The target is a recombinase from Pseudomonadota, possibly a single domain of it.

Target sequence: MGGVPPLGYDVDNRLLVINETEAAVVRRIFEEMLTIGSPTQIAAKLTAEGVTTKAWTTQEGQTRSGTRIDKKYLHKLLRNRIYLGELSHKGNWFSGAHSAIIDMAL

Starting nanobody, numbered sequentially along the chain: QVQLVESGGGLVQAGGSLRLSCAASGFTDDYDFAAWYRQAPGKEREWVAAIGIILGVTRYADSVKGRFTISRDNAKNTVYLQMNSLKPEDTAVYYCNVYDLDDSDDSNQYWGQGTQVTVSA

Predicted complex (target, then binder):
């Protein structure tokens, strides 16, 4: 697993593990998209609450702060099947070893 | 031109079932989210159910949980609302709504004209 893990997950022993604080944010984003239906409103609420993308330390040891969760970020998150426990390879999705954050019936 | 056409409404006795359809056309790509809303006379439009197409996530208003099921036909741009155990308070015009995440406008731009559901005691 290269790169920064997606919001909701940390890496432990080369596996994605659920970060429960972040997973609550991910679940909230899906819930609000299904009920409110407005990524703009969701982004505004998250910004007002100081909720950001994942902060991370690079392999070179540099710390990257989280940034504002904007509409563009939400669009990618809402389409990402990693939250079903899947991994992408060459544009296709396959079962991963990690736990799902989102089940199909919230 | 994006078009949504609701169908399947009608008159039914309490305890009965109906299946509503929302046929979407005019999209170059698929939409990402679909929802059903309803509006009874003299009341505000209320959200009923929604589905995220890619992940298959569904959500229901508390008043319809366990009685209504939202689904989508894999081969079609058609979303369904299966309504079981219907009650007189389910009487309303039902509207479908779709959202394309690539659309820059967040206002749930695509709405149908509605289909009437009437549930008699």

Every structure and binding outcome here comes from computation, not from experiment.

## Candidate 1: positions 55 and 101

Replacing L with F at position 55 in CDR2 and L with Y at position 101 in CDR3 is a predicted loss for binding. F55 keeps the leucine's contacts with the target's F30, R79, R81 and L84, adding L78 and N80. Y101, however, gives up the target's L78 and R79 and a backbone hydrogen bond to H75, lying against K71 and H75 instead. Binder D102 also loses its salt bridge to target R79. The damage seems to lie in CDR3, and the starting design remains the reference.

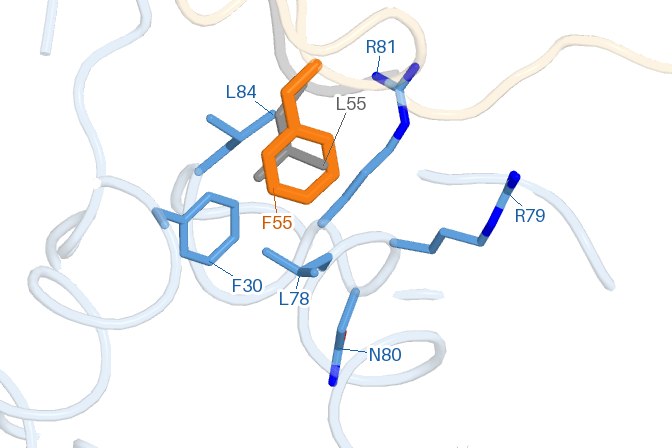
L to F at position 55, near target F30, R79, R81 and L84, with the old side chain gray, the new one orange and target residues blue. These views use one predicted model apiece and draw its polar contacts as dashes; the text goes by what most predictions agree on, which may be fewer bonds.

## Candidate 2: position 54

I to Y at position 54 in CDR2 is expected to leave the complex about as stable as before. The tyrosine adds a hydrogen bond to target R79 and keeps the backbone bond to R81, but no longer rests against R81. It looks like an even trade, and the reference stays.

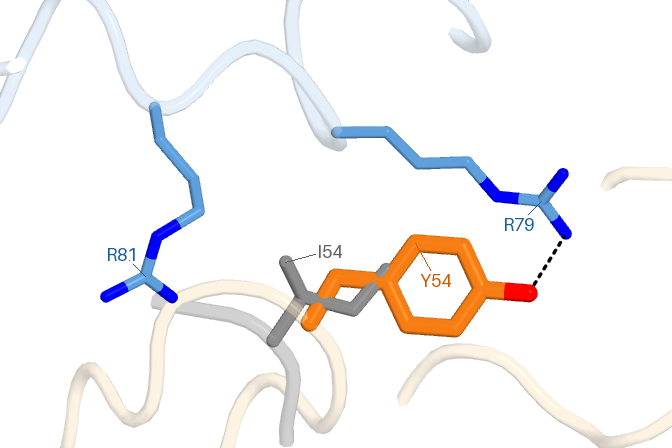
I to Y at position 54, beside target R79 and R81.

## Candidate 3: positions 50 and 102

With A to W at position 50 and D to K at position 102, the binder is expected to bind far less tightly. No reliable pose emerges, so only the old contacts can guide us. The small CDR2 alanine sits against target L34, where tryptophan may not fit, and lysine puts a positive charge where aspartate paired with target R79. Neither is kept.

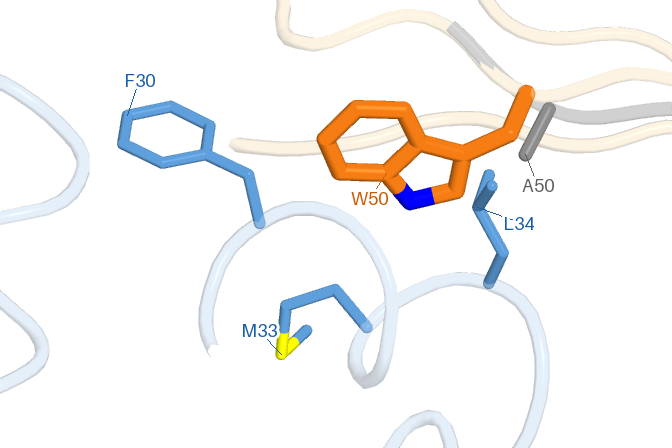
A to W at position 50, with target F30, M33 and L34.

## Candidate 4: position 58

Introducing T to W at position 58 in CDR2 is predicted to raise binding. The main-chain hydrogen bond to target M104 survives, and the indole now lies over M104 and A105, probably burying nonpolar surface that threonine left open. Binder V57 also reaches M104, and binder Y99 gains a hydrogen bond to target H75. This becomes the reference.

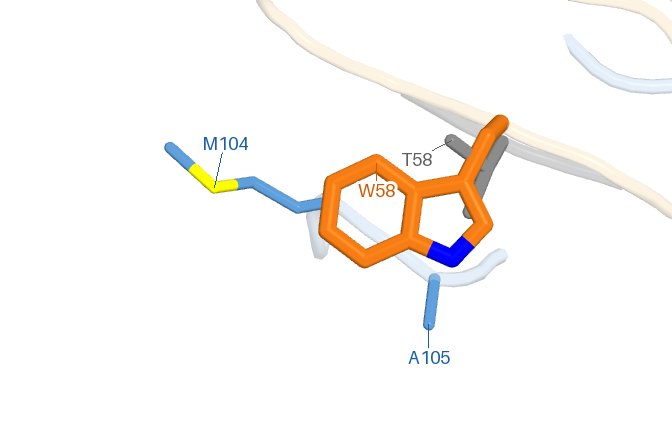
T to W at position 58, beside target M104 and A105.

## Candidate 5: position 99

Y to F at position 99 in CDR3 is a computed loss for binding. The ring still meets the target's M33 and P39, but without the hydroxyl, both the hydrogen bond and the packing with H75 disappear. A polar group appears useful at this spot, so Y99 stays.

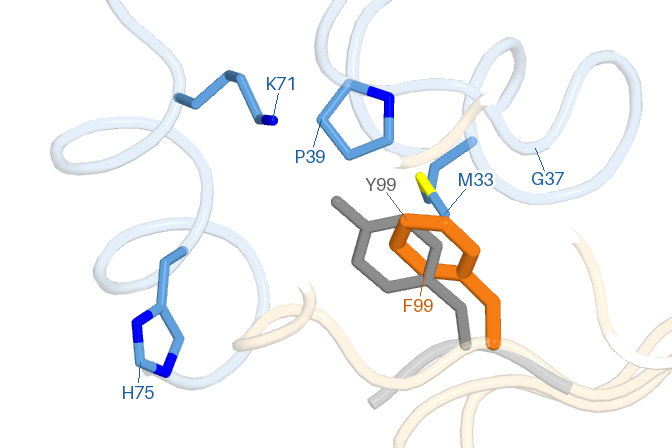
Y to F at position 99, near target M33, P39 and H75.

## Candidate 6: positions 31, 54, 102 and 108

Together, Y to L at position 31, I to Q at 54, D to S at 102 and N to D at 108 are expected to weaken the complex. Position 31, in CDR1, makes no lasting contact either way. D108 turns a hydrogen bond with target K71 into a salt bridge, but S102 forfeits the bridge to target R79, and Q54 lets go of R81. Binder Y99 and L101 also lose their hydrogen bonds to target H75. One new ion pair apparently cannot cover all this, and the reference stands.

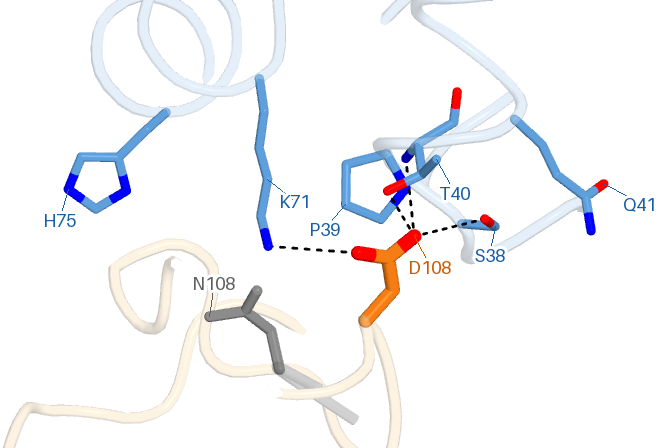
N to D at position 108, with target T40, K71 and H75.

## Candidate 7: positions 32, 56, 57 and 101

With D to E at position 32, G to Y at 56, V to M at 57 and L to Y at 101, the binder is expected to bind less tightly. E32 keeps the salt bridge to target R79 and adds a bond to H75, Y56 settles against target M104, and M57 extends to target F30 and I102. Yet Y101 again abandons the target's L78 and R79, and binder I54 comes away from R81. Those losses may outweigh the extra packing. None of the four carries forward.

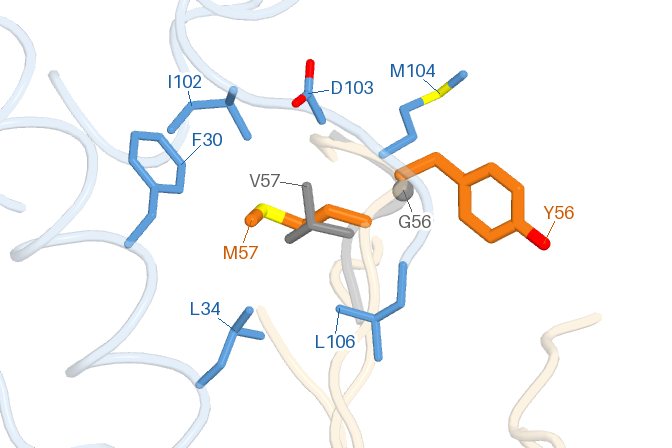
V to M at position 57 and G to Y at 56, near target F30, L34, I102 and M104.

## Candidate 8: position 59

Introducing R to Y at position 59 in CDR2 is predicted to lower binding sharply. Arginine forms a salt bridge with target E31, lies along L34 and L106, and hydrogen bonds to the L106 backbone. Tyrosine retains only L34. This site seems to want a long, flexible, positive side chain, and R59 stays.

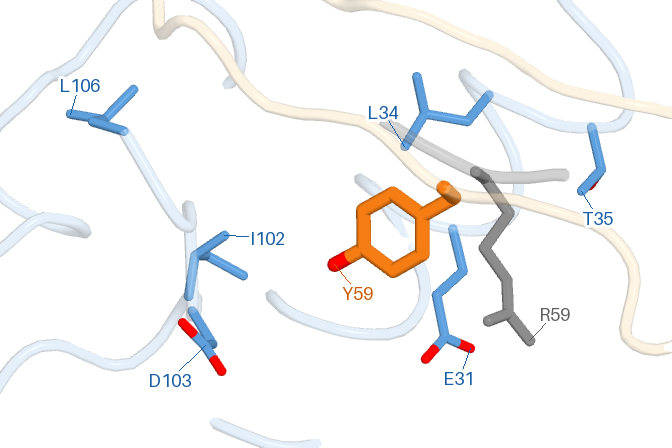
R to Y at position 59, near target E31, L34 and L106.

## Candidate 9: positions 99 and 101

Y to F at position 99 with L to F at 101 is a predicted loss for binding. F99 again drops target H75. F101 picks up the target's P39 and K71 but loses R79 and the backbone bond to H75. Since F99 already does worse alone, we learn only that the second ring fails to rescue it. The reference is unchanged.

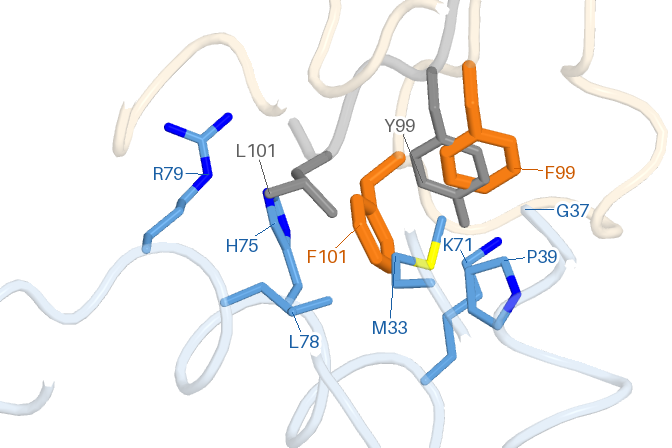
L to F at position 101 and Y to F at 99, near target M33, P39, H75 and L78.

## Candidate 10: positions 54 and 101

I to T at position 54 and L to I at 101 are expected to weaken the complex greatly. The shorter T54 keeps its backbone bond to target R81 but no longer packs there. I101 exchanges target R79 for P39 and loses its bond to H75, as does binder Y99. Branching nearer the backbone may reseat the loop, though the two replacements cannot be separated. Both are dropped.

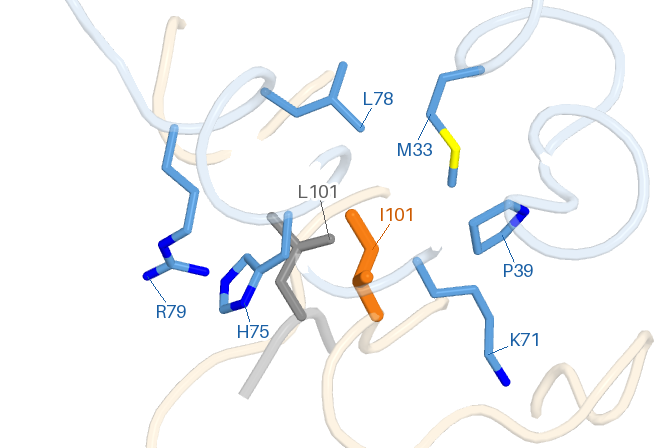
L to I at position 101, near target P39, H75, L78 and R79.

## Candidate 11: positions 58 and 99

With W to T at position 58 and Y to G at 99, the binder is expected to bind much less tightly. Threonine still hydrogen bonds to target M104 but gives back the packing on M104 and A105. Glycine has no side chain to cover the target's M33, P39 and H75, and binder F33 slips off target L34 and L78. Losing both aromatics probably leaves too little buried surface, so the reference holds.

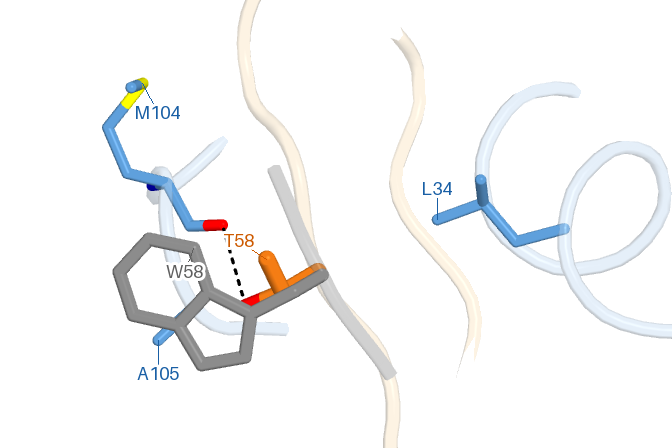
W to T at position 58, with target L34, M104 and A105.

## Candidate 12: positions 54 and 59

Introducing I to Y at position 54 and R to K at 59 is predicted to raise binding. This time Y54 rests on both R79 and R81 of the target and hydrogen bonds to W93. K59 loses the salt bridge to target E31 but keeps L34 and the L106 backbone bond, adding T35. That bridge therefore seems dispensable when the other contacts survive. Binder W58 also gains a main-chain bond to L106. Y54 alone was neutral in an earlier background, so the credit stays with the pair, and this becomes the reference.

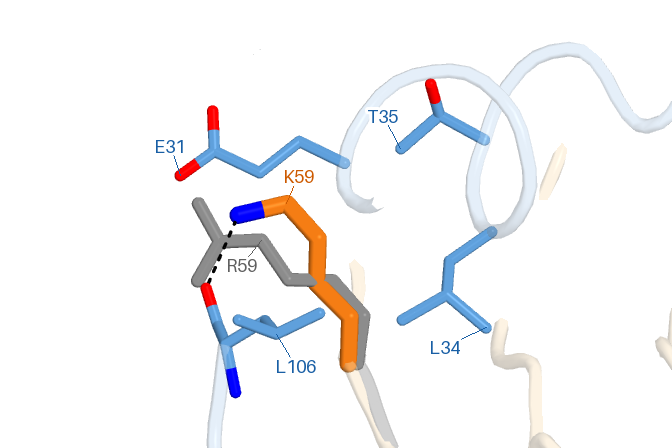
R to K at position 59, near target E31, L34, T35 and L106.

## Candidate 13: positions 50, 52, 54 and 59

The CDR2 set of A to W at position 50, G to F at 52, Y to N at 54 and K to W at 59 is a large predicted loss for binding. The new rings find the target's F30, M33, L34 and I102, but binder F33 and V57 lose L34, and framework W47 loses its bond to the L34 backbone, which suggests crowding. N54 keeps only the backbone bond to target R81, and W59 releases target L106. The reference stays.

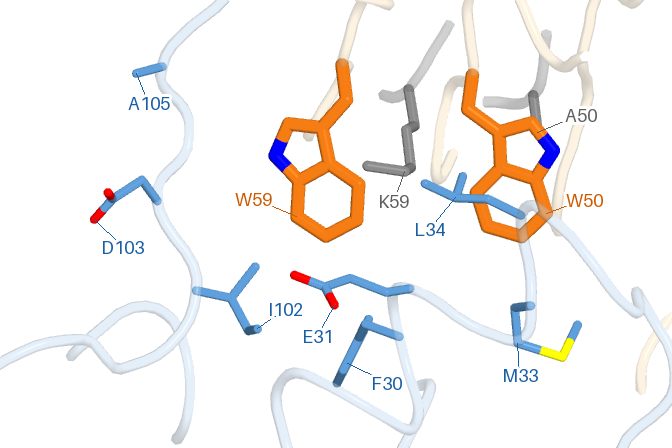
K to W at position 59 and A to W at 50, near target F30, M33, L34 and I102.

## Candidate 14: positions 55, 101, 102 and 108

L to F at position 55, L to K at 101, D to G at 102 and N to R at 108 are expected to weaken the complex severely. F55 broadens its contacts as before, but K101 retains only target H75, G102 loses the salt bridge to target R79, and R108 loses the bond to target K71. CDR3 becomes more positive opposite a basic surface, so repulsion is a likely cause. Nothing is kept.

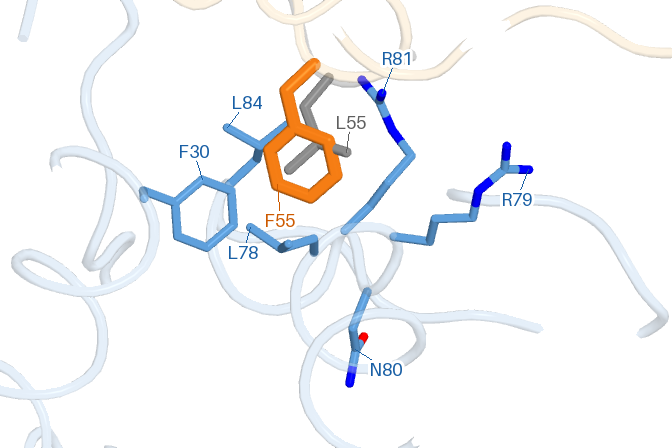
L to F at position 55, among target F30, L78, R79, R81 and L84.

## Candidate 15: positions 50, 56, 100 and 102

With A to Y at position 50, G to I at 56, D to N at 100 and D to E at 102, the binder is expected to bind far less tightly. The pose is too uncertain to yield contacts. Previously G56 only grazed target M104, D100 grazed target R79, and D102 paired with that arginine. Bulk at position 50, against target L34, is again a suspect, but an unproven one. The reference remains.

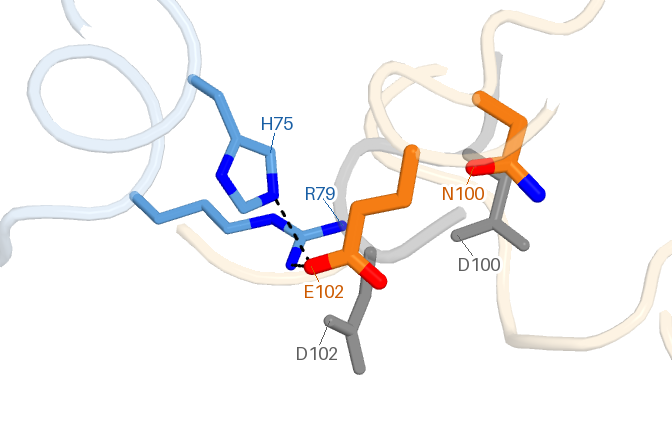
D to E at position 102 and D to N at 100, with target H75 and R79.

## Candidate 16: positions 33, 57, 101 and 108

Introducing F to N at position 33, V to S at 57, L to M at 101 and N to K at 108 is predicted to lower binding substantially. N33 trades packing on the target's M33, L34 and L78 for one hydrogen bond, and S57 merely brushes the patch that valine covered. M101 shifts from target R79 toward P39 and L74, while K108 loses target K71. Small polar residues probably serve this hydrophobic face poorly, and all four are discarded.

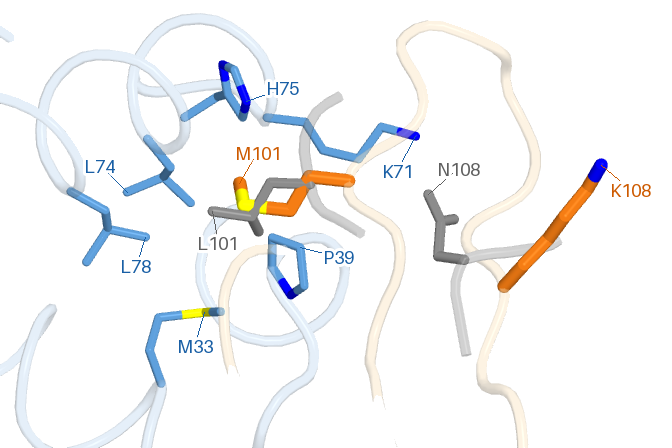
L to M at position 101 and N to K at 108, near target K71, L74, H75 and L78, with the old binder laid onto the new pose.

## Candidate 17: positions 52, 58, 99 and 104

G to I at position 52, W to F at 58, Y to H at 99 and S to Y at 104 together are a predicted gain for binding. Where glycine hardly reached target L34, I52 fits against F30, M33 and L34. F58 preserves the tryptophan's contacts. H99 leaves the target's M33, P39 and H75 but hydrogen bonds to the G37 backbone. Y104, replacing a serine without stable contacts, covers target S38 and P39 and bonds through its backbone to K71. Filling these two vacant sites plausibly helps, though no replacement is isolated. All four carry forward.

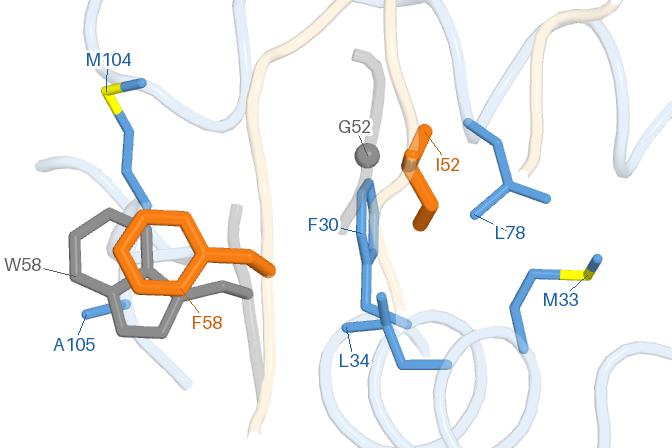
W to F at position 58 and G to I at 52, near target F30, M33, L34, M104 and A105.

## The resulting design

Candidate 17 is the best overall, with a confidently modelled interface and far better predicted binding than the start. It carries I52, Y54, F58, K59, H99 and Y104.

Final sequence: QVQLVESGGGLVQAGGSLRLSCAASGFTDDYDFAAWYRQAPGKEREWVAAIIIYLGVFKYADSVKGRFTISRDNAKNTVYLQMNSLKPEDTAVYYCNVHDLDDYDDSNQYWGQGTQVTVSA

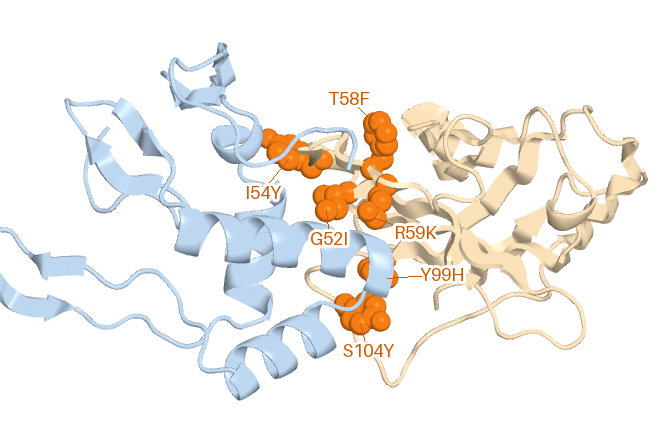
The whole final complex, with the target pale blue, the binder pale orange and side chains that differ from the start as orange spheres.

## What the target wants

The predictions favor a close hydrophobic fit around the target's F30, M33, L34 and L78, supplied by binder F33, W47, A50, I52, L55 and V57. They favor an aromatic at binder position 58, over target M104 and A105, and lysine or arginine at 59, between target E31 and L106. Binder Y54 suits the target's R79 and R81, and acidic or neutral polar residues suit the basic stretch from K71 to R79, where binder D32 forms a salt bridge. In CDR3, the preferred arrangement is a ring able to hydrogen bond at 99, leucine at 101 and tyrosine at 104.

The predictions argue against a ring at binder position 59 and against phenylalanine at 99. Large residues at 50, small polar ones at 33 and 57, added positive charge in CDR3 and every replacement of L101 also fare poorly, although these appear only in combination with other changes.